An antibody Fv against a DUF1828 domain-containing protein

The starting design is an antibody Fv that sits across a helix and a neighbouring strand of the DUF1828 domain-containing protein from Lactobacillus amylovorus. All structures and binding effects described here are computed, and none has been measured.

Target sequence: MKDNVINAVFDFTHRINDDGNYRVSFEFRADTKDIDISIATKQYRSVIDILIENHKVSAYMHGQGVVNGQQIASLIWLLNEVDLFVNKVDQMLDKEKR

Starting design: VH: QVQLQESGPGLVKPSETLSLTCTVSGGRSLSSFYSWGWIRQPPGKGLEWIGSIDHSGSTYYNPSLKSRVTISVDTSKNQFSLKMNSMTAADTAVYYCAREISAIKIGGKTFYPNYFNYWGQGTLVTVSS VL: QSALTQPPSVSGAPGQRVAISCTGSSANIGDDNLVHWYQQLPRTAPKLLIYGASFRSSGVPDRFSGSQSGTSASLVITGLQPEDEADYFCQSYDNSLKALVFGTGTKVTVL

Folding the sequences together gives this model.
Amino acid sequence: MKDNVINAVFDFTHRINDDGNYRVSFEFRADTKDIDISIATKQYRSVIDILIENHKVSAYMHGQGVVNGQQIASLIWLLNEVDLFVNKVDQMLDKEKR
Amino acid sequence: QVQLQESGPGLVKPSETLSLTCTVSGGRSLSSFYSWGWIRQPPGKGLEWIGSIDHSGSTYYNPSLKSRVTISVDTSKNQFSLKMNSMTAADTAVYYCAREISAIKIGGKTFYPNYFNYWGQGTLVTVSS
Amino acid sequence: QSALTQPPSVSGAPGQRVAISCTGSSANIGDDNLVHWYQQLPRTAPKLLIYGASFRSSGVPDRFSGSQSGTSASLVITGLQPEDEADYFCQSYDNSLKALVFGTGTKVTVL
């Protein structure tokens, strides 16, 4: 896995964190080079997990903990940011086929 | 970038079945919040949602069209399809396929973000004898 | 009758401000039913312009802004440019119809 993917993960997690509505973390496993990104509400309810492994990127949405209309605009923003990120990483991984 | 392209016949006879295919290329997403939709536009008129299919294969149809519409997916070909039975002159339109950001169910409540962020170029379907 | 109503046309000179209304009901515009906007240039497919009432899609200039209040939404174009001449459609989900609904469309003419 190239440094540009790890930099993109770092930039994305900072952008999500700087929004102020979510808690975000990632784990890098050095032996497999897998990355798992976890996005949760401030009440620690999981919203989205993103997995980068085997030159593939995938995202899962969890429908827990968001219960009012004030959160829907923030959630729509998050879905768009995740979509942009996943497409960016997918393009990076396609270029890395070695 | 995700790209969508409609294909199928441009001319359909009255009472026959329209069959269209949308080929999805560029980028690959496995996200559970994507859906794939069909929208049509009669010449010089507005847009009408026909239906959508989500990542799990569940279909959602405009109730006004539901009785004659089937949407399906072929993941091996990165394609999804529209079939519409009993075509009439009123069904003459440009048909678009599009990628949709789907409805979200949280705590038993459904939230409707449902917008189309990538569109195909459209294909004109004319219903004529 | 369309579930979302827009004026058929609006016009303005280059540099002016135009606003496009999208009028609905409690079934299709509200806190749970956010409005999205599409621009359709002549003989092209619609393109997402605004999503979630007020977020600009990637590459959309700042002169486009959206808002939503009560059962209505508005798209505002400031600093109108010749390339903004297009049809504009609002869109939401209607709980009563159980369908995605598009507005009637507005043609913007740049004088």

Binder residues carry H: or L: for the heavy or light chain, and target residues have no prefix. Numbering is sequential along each chain and follows no antibody scheme.

CDR-H1 lies by the strand, where H:S32 hydrogen-bonds to the M61 backbone, and H:F33 reaches over to L79 and V82 on the helix. CDR-H3 and the light chain cover the hydrophobic surface formed by I72, A73, I76 and W77. Further along the helix, D83 meets H:Y34, H:R99 and H:N117. This design is the first reference, the running best on which each mutant is built and against which it is judged.

The first mutant combines H:F33W, L:D31T and L:Y51L. H:F33 rests on L79 and V82, L:D31 grazes I72, and L:Y51 covers I76 and hydrogen-bonds to N80. The set is predicted to be neutral, and the reference stays. The tryptophan extends to I48, A59, Y60 and M61, the threonine remains peripheral, and the leucine keeps the packing but loses the hydrogen bond. A gain and a loss may be cancelling.

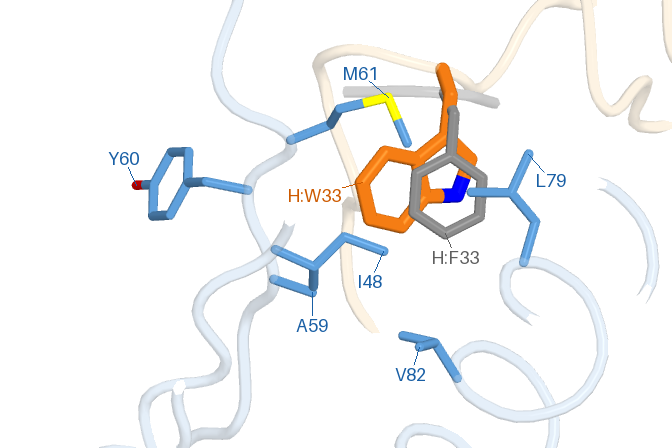
H:F33W among I48, A59, Y60, M61, L79 and V82, with the old side chain gray, the new one orange and target residues blue. In every panel, a dashed line is a polar contact in that particular model; the discussion ignores those that don't recur across predictions.

Next come H:S31R and H:G108D, at a serine that brushes A59 and a glycine with no stable contact. The pair is predicted to be tolerated, without gain, and is not kept. The arginine lies on V86 and forms a salt bridge with D90, which H:S29 now also reaches, while the aspartate stays free. The new polar contacts may only repay the cost of shedding water.

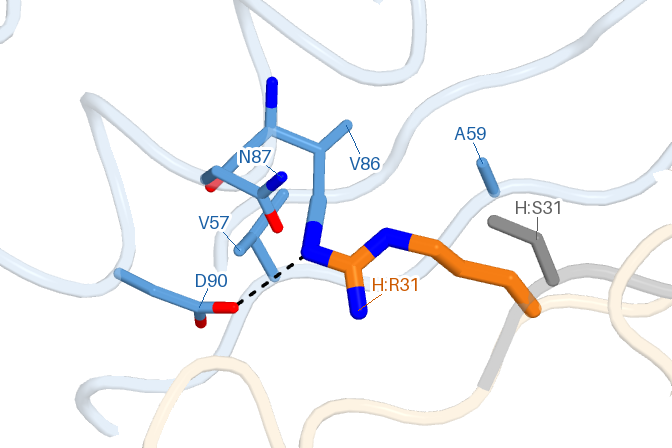
H:S31R with V57, A59, V86, N87 and D90.

H:S31R is then tried with H:K109E and H:F111Y. The serine again starts beside A59, the lysine has no steady partner, and the phenylalanine touches V67 and I72. This mutant is predicted to be beneficial and becomes the reference. The arginine meets V86 and D90 as before, and L:D32 gains a hydrogen bond to the G69 backbone, but neither new CDR-H3 residue holds the target. Since the previous mutant also had the arginine, the difference presumably lies with its companions, though their contacts do not explain it.

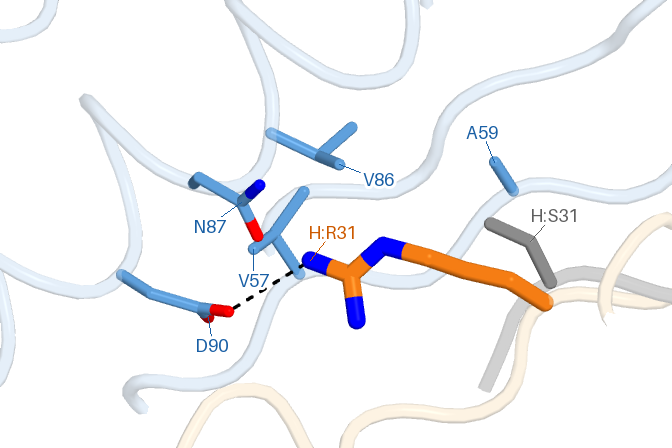
H:S31R near A59, V86 and D90.

In CDR-H3, H:I101T replaces a side chain resting on L79, and H:N114T one with no lasting contact. Together they are predicted to be advantageous, and both are carried forward. Neither threonine engages the target, but the pose shifts. H:L30 trades a backbone hydrogen bond with A59 for packing against D83 and V86, H:F33 reaches Y60, and H:R31 leaves V86 and D90. The benefit seems indirect, perhaps through loop shape.

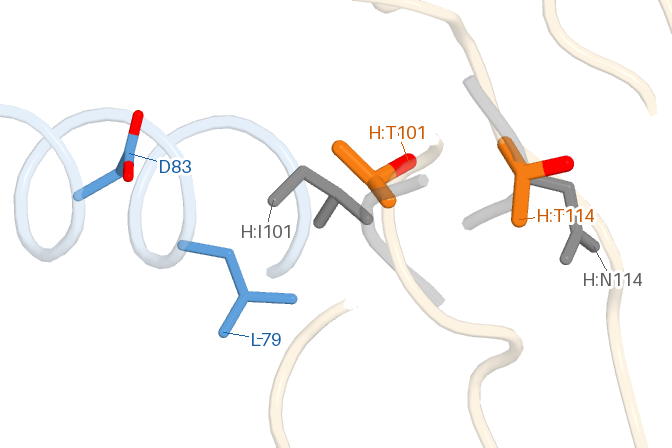
H:I101T and H:N114T, shown with L79 and D83.

The next mutant carries H:Y111A, H:N117H and L:F55L. In the current pose H:Y111 lies on I72, H:N117 skims D83, and L:F55 covers A73 and W77. The combination is predicted to be strongly deleterious. The alanine loses I72, the leucine retains only W77, and the histidine makes glancing contact with N80 and D83. H:S29 also loses its bond to D90. Stripping aromatic cover from the hydrophobic helix face is a plausible cause.

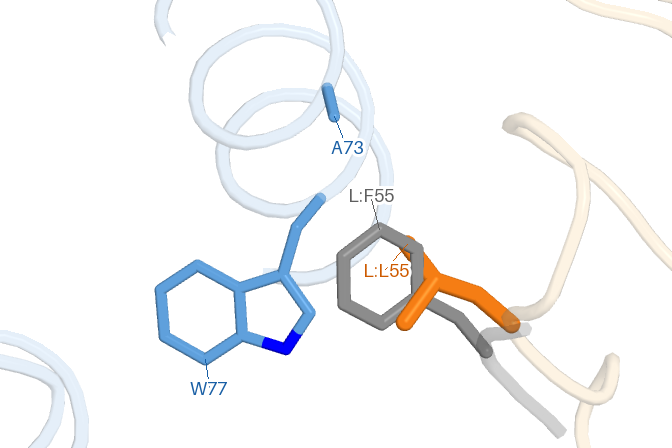
L:F55L beside A73 and W77.

H:P113Q and L:F55Y alter the proline seated on I72 and I76 and the ring over A73 and W77. They are predicted to be severely damaging. No reliable pose emerges, so new contacts cannot be read. Glutamine would put a polar group against the isoleucines and free a backbone that proline restrains, although the added tyrosine hydroxyl could also contribute.

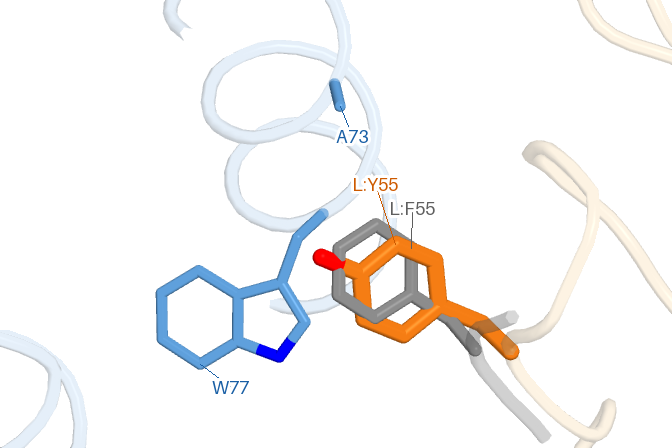
L:F55Y with A73 and W77.

The same positions, facing I72 and I76 and facing A73 and W77, next receive H:P113E and L:F55G. This pair is predicted to be highly deleterious, and the binder cannot be placed with confidence. A charge against hydrophobic side chains and the removal of a whole ring are both likely liabilities.

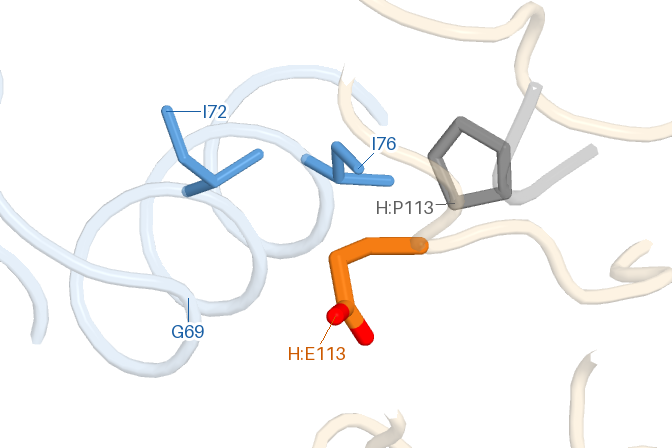
H:P113E near G69, I72 and I76.

H:L30I and H:P113S change the leucine on D83 and V86 and the proline on I72 and I76. The mutant is predicted to be very damaging, with its pose left uncertain. L:F55 is intact this time, which strengthens the suspicion that the proline matters, though a beta-branched residue might disturb CDR-H1 as well.

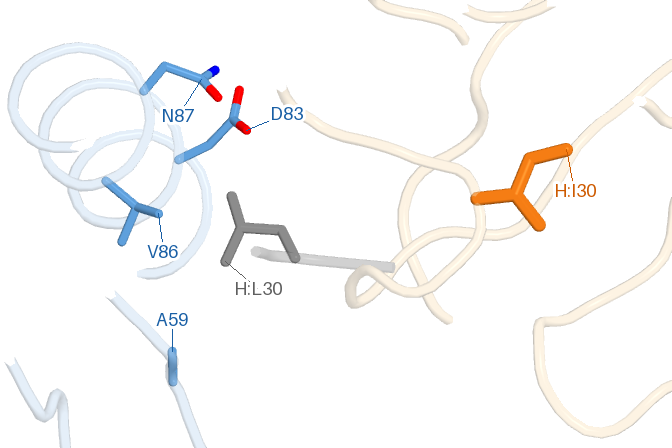
H:L30I laid onto the reference pose, with A59, D83, V86 and N87.

Another mutant joins H:K105N, H:N117H and L:D32L. H:K105 and H:N117 lightly touch G63 and D83 respectively, and L:D32 lies against I72. The result is predicted to be deleterious. In a shifted pose, H:N105 makes a backbone hydrogen bond with A59, the histidine stays marginal at D83, and the leucine sits on V67 and N68. These contacts apparently fail to make up for the move, which breaks the bond between H:S29 and D90.

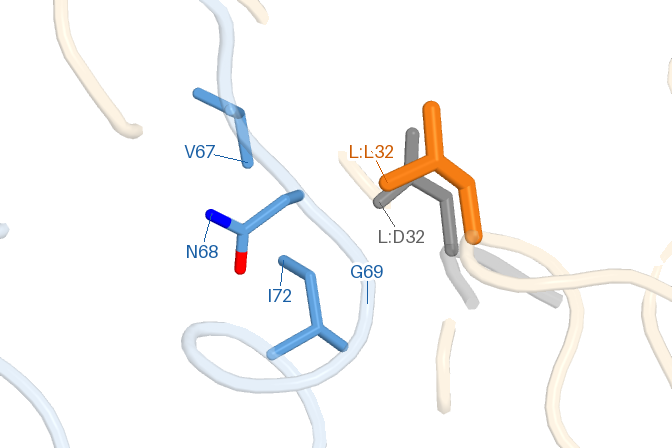
L:D32L with V67, N68, G69 and I72, the old binder laid onto the new pose.

H:L30T and L:Y51R replace the leucine against D83 and V86 and the framework tyrosine on I76 and N80. They are predicted to be strongly damaging, and no dependable model of the complex results. Leucine at L:51 preserves the packing in a tolerated mutant, so a charge beside I76 may be the trouble, but the threonine's share cannot be separated.

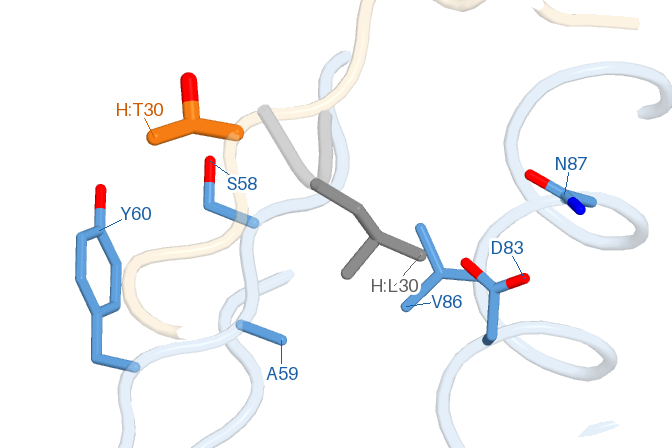
H:L30T with S58, A59, Y60, D83, V86 and N87.

H:Y34L removes a tyrosine that leans on and hydrogen-bonds to D83, while H:T101I returns an unengaged threonine to isoleucine. The pair is predicted to be beneficial and gives the new reference. H:L34 scarcely reaches D83, whereas H:I101 presses on both L79 and D83. The pose moves again, restoring the backbone bond between H:L30 and A59 and letting H:R31 form a salt bridge with D83. The smaller leucine may make room for this arrangement. Both directions of the swap at H:101 occur in improved mutants, so its value probably depends on context.

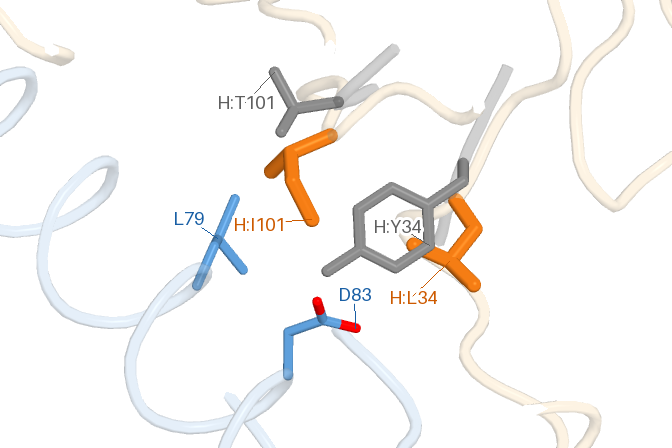
H:Y34L and H:T101I beside L79 and D83.

H:R99Q and L:L34W act on a salt bridge to D83 and on a leucine spanning I72, A73 and I76. This mutant is predicted to be damaging. The glutamine keeps a hydrogen bond to D83, while the tryptophan bonds to the G69 backbone and covers G69, A73 and I76, leaving I72 to neighbours that now include H:Y112. Either the lost charge or the added bulk could be responsible.

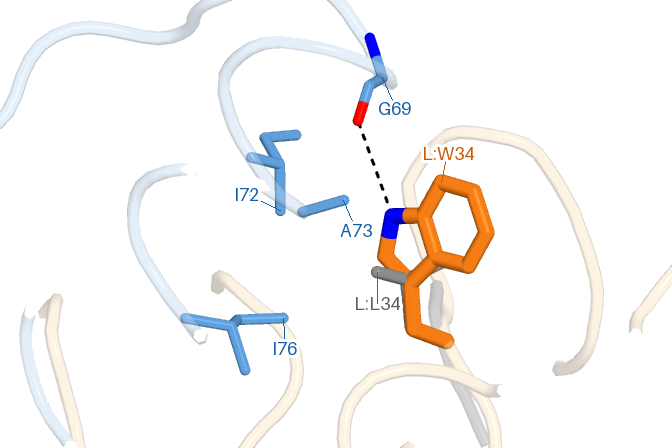
L:L34W among G69, I72, A73 and I76.

H:P113I, H:N117F and L:G52S follow. The proline sits on I76, the asparagine hydrogen-bonds to D83, and the glycine just reaches I76. The set is predicted to be severely deleterious and yields no trustworthy pose. Hydrophobicity alone may not substitute for proline's shape, although phenylalanine also removes a polar partner of D83 and serine may crowd I76.

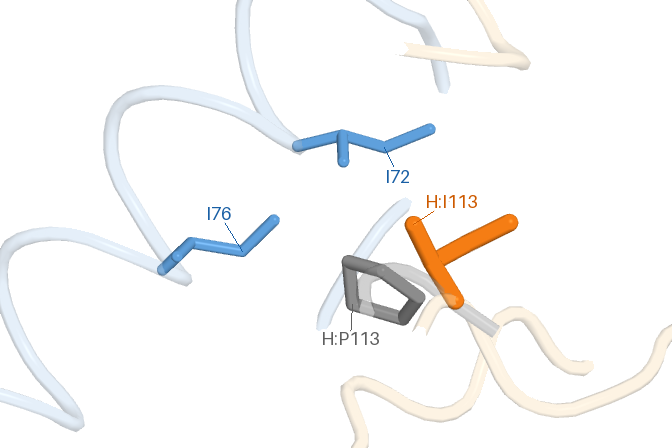
H:P113I with I72 and I76.

H:R99H and H:Y115F change the arginine paired with D83 and a tyrosine lying on I76. They are predicted to be neutral, so the reference is unchanged. The histidine hardly meets D83, and the phenylalanine covers N80 as well as I76. The H:R99 salt bridge thus looks dispensable here, perhaps because H:R31 also pairs with D83 or because the extra packing compensates.

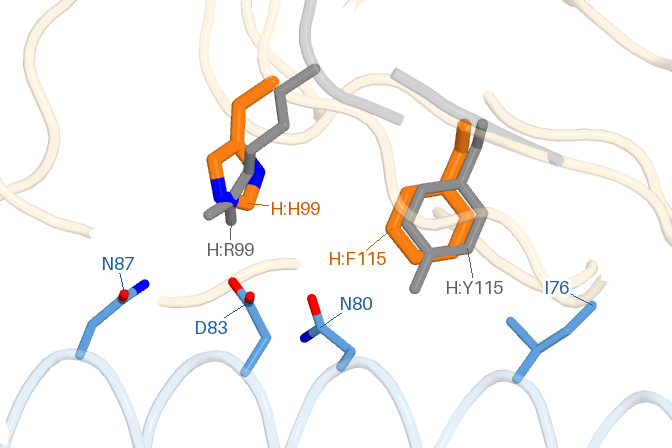
H:Y115F and H:R99H with I76, N80, D83 and N87.

H:R31F comes with H:Y118H. The arginine engages both the charge and the backbone of D83, rests on V86 and hydrogen-bonds to N87, while the tyrosine only skirts D83 and N87. The mutant is predicted to be deleterious. The phenylalanine lies on A59 and V86, and the histidine has no steady partner. Nonpolar packing probably cannot replace the arginine's polar network.

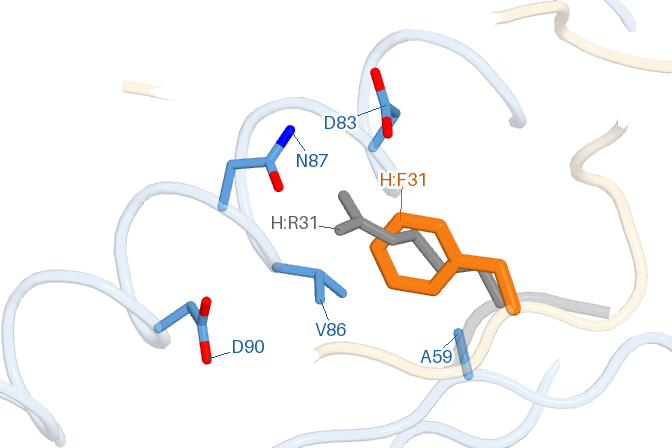
H:R31F with A59, D83, V86, N87 and D90.

H:L30S and L:D31A shorten a leucine that now lies on S58 and Y60 and an aspartate at the fringe of G69 and I72. The pair is predicted to be damaging. Serine keeps the backbone bond with A59 but loses the side-chain packing, and alanine makes no stable contact. H:S29 also lets go of D90, and L:D32 of I72, suggesting that both loops are less well seated.

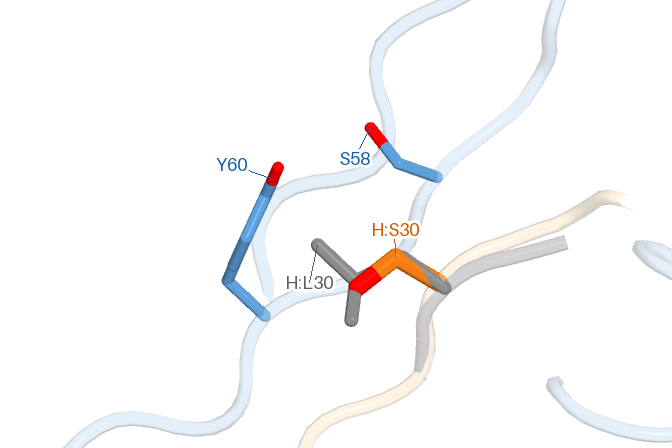
H:L30S beside S58 and Y60.

The best design overall is the reference reached with H:Y34L and H:T101I. It differs from the start by H:S31R, H:Y34L, H:K109E, H:F111Y and H:N114T, a combination predicted to be strongly beneficial, and its interface is modelled with confidence.

Final design: VH: QVQLQESGPGLVKPSETLSLTCTVSGGRSLRSFLSWGWIRQPPGKGLEWIGSIDHSGSTYYNPSLKSRVTISVDTSKNQFSLKMNSMTAADTAVYYCAREISAIKIGGETYYPTYFNYWGQGTLVTVSS VL: QSALTQPPSVSGAPGQRVAISCTGSSANIGDDNLVHWYQQLPRTAPKLLIYGASFRSSGVPDRFSGSQSGTSASLVITGLQPEDEADYFCQSYDNSLKALVFGTGTKVTVL

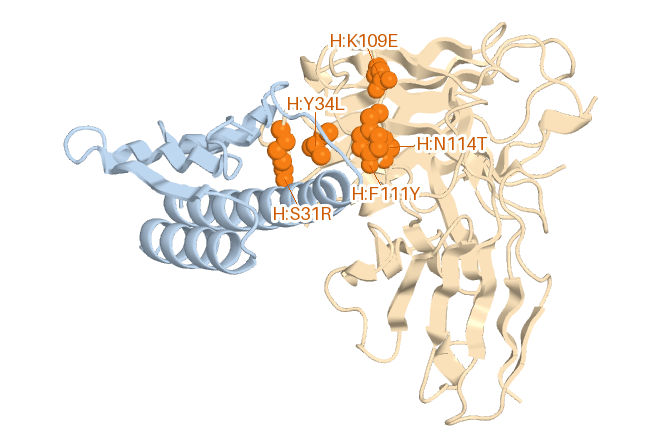
The whole final complex, with the target pale blue, the binder pale orange and side chains that differ from the start as orange spheres.

Because the mutations always come in groups, the preferences at single positions are inferences. On the helix face from I72 to N80, the predictions favor close-fitting nonpolar and aromatic cover: proline at H:113, rings at H:111, H:115 and L:55, leucine at L:34, and an uncharged packing residue such as tyrosine at L:51. Along the strand, they favor backbone pairing of H:L30 and H:S32 with A59, with the leucine covering S58 and Y60. Between strand and helix, an aromatic at H:33 and the hydrophobic H:I101 and H:I104 fill the surface around M61 and L79. The acidic D83 and D90 suit polar partners, with arginine at H:31 joining H:R99 and H:N117 at D83, and H:S29 bonding to D90. The predictions weigh against replacing H:P113, shrinking the rings over I72 and W77, placing charge beside I76, putting a small polar residue at H:30, or trading H:R31 for a hydrophobic side chain.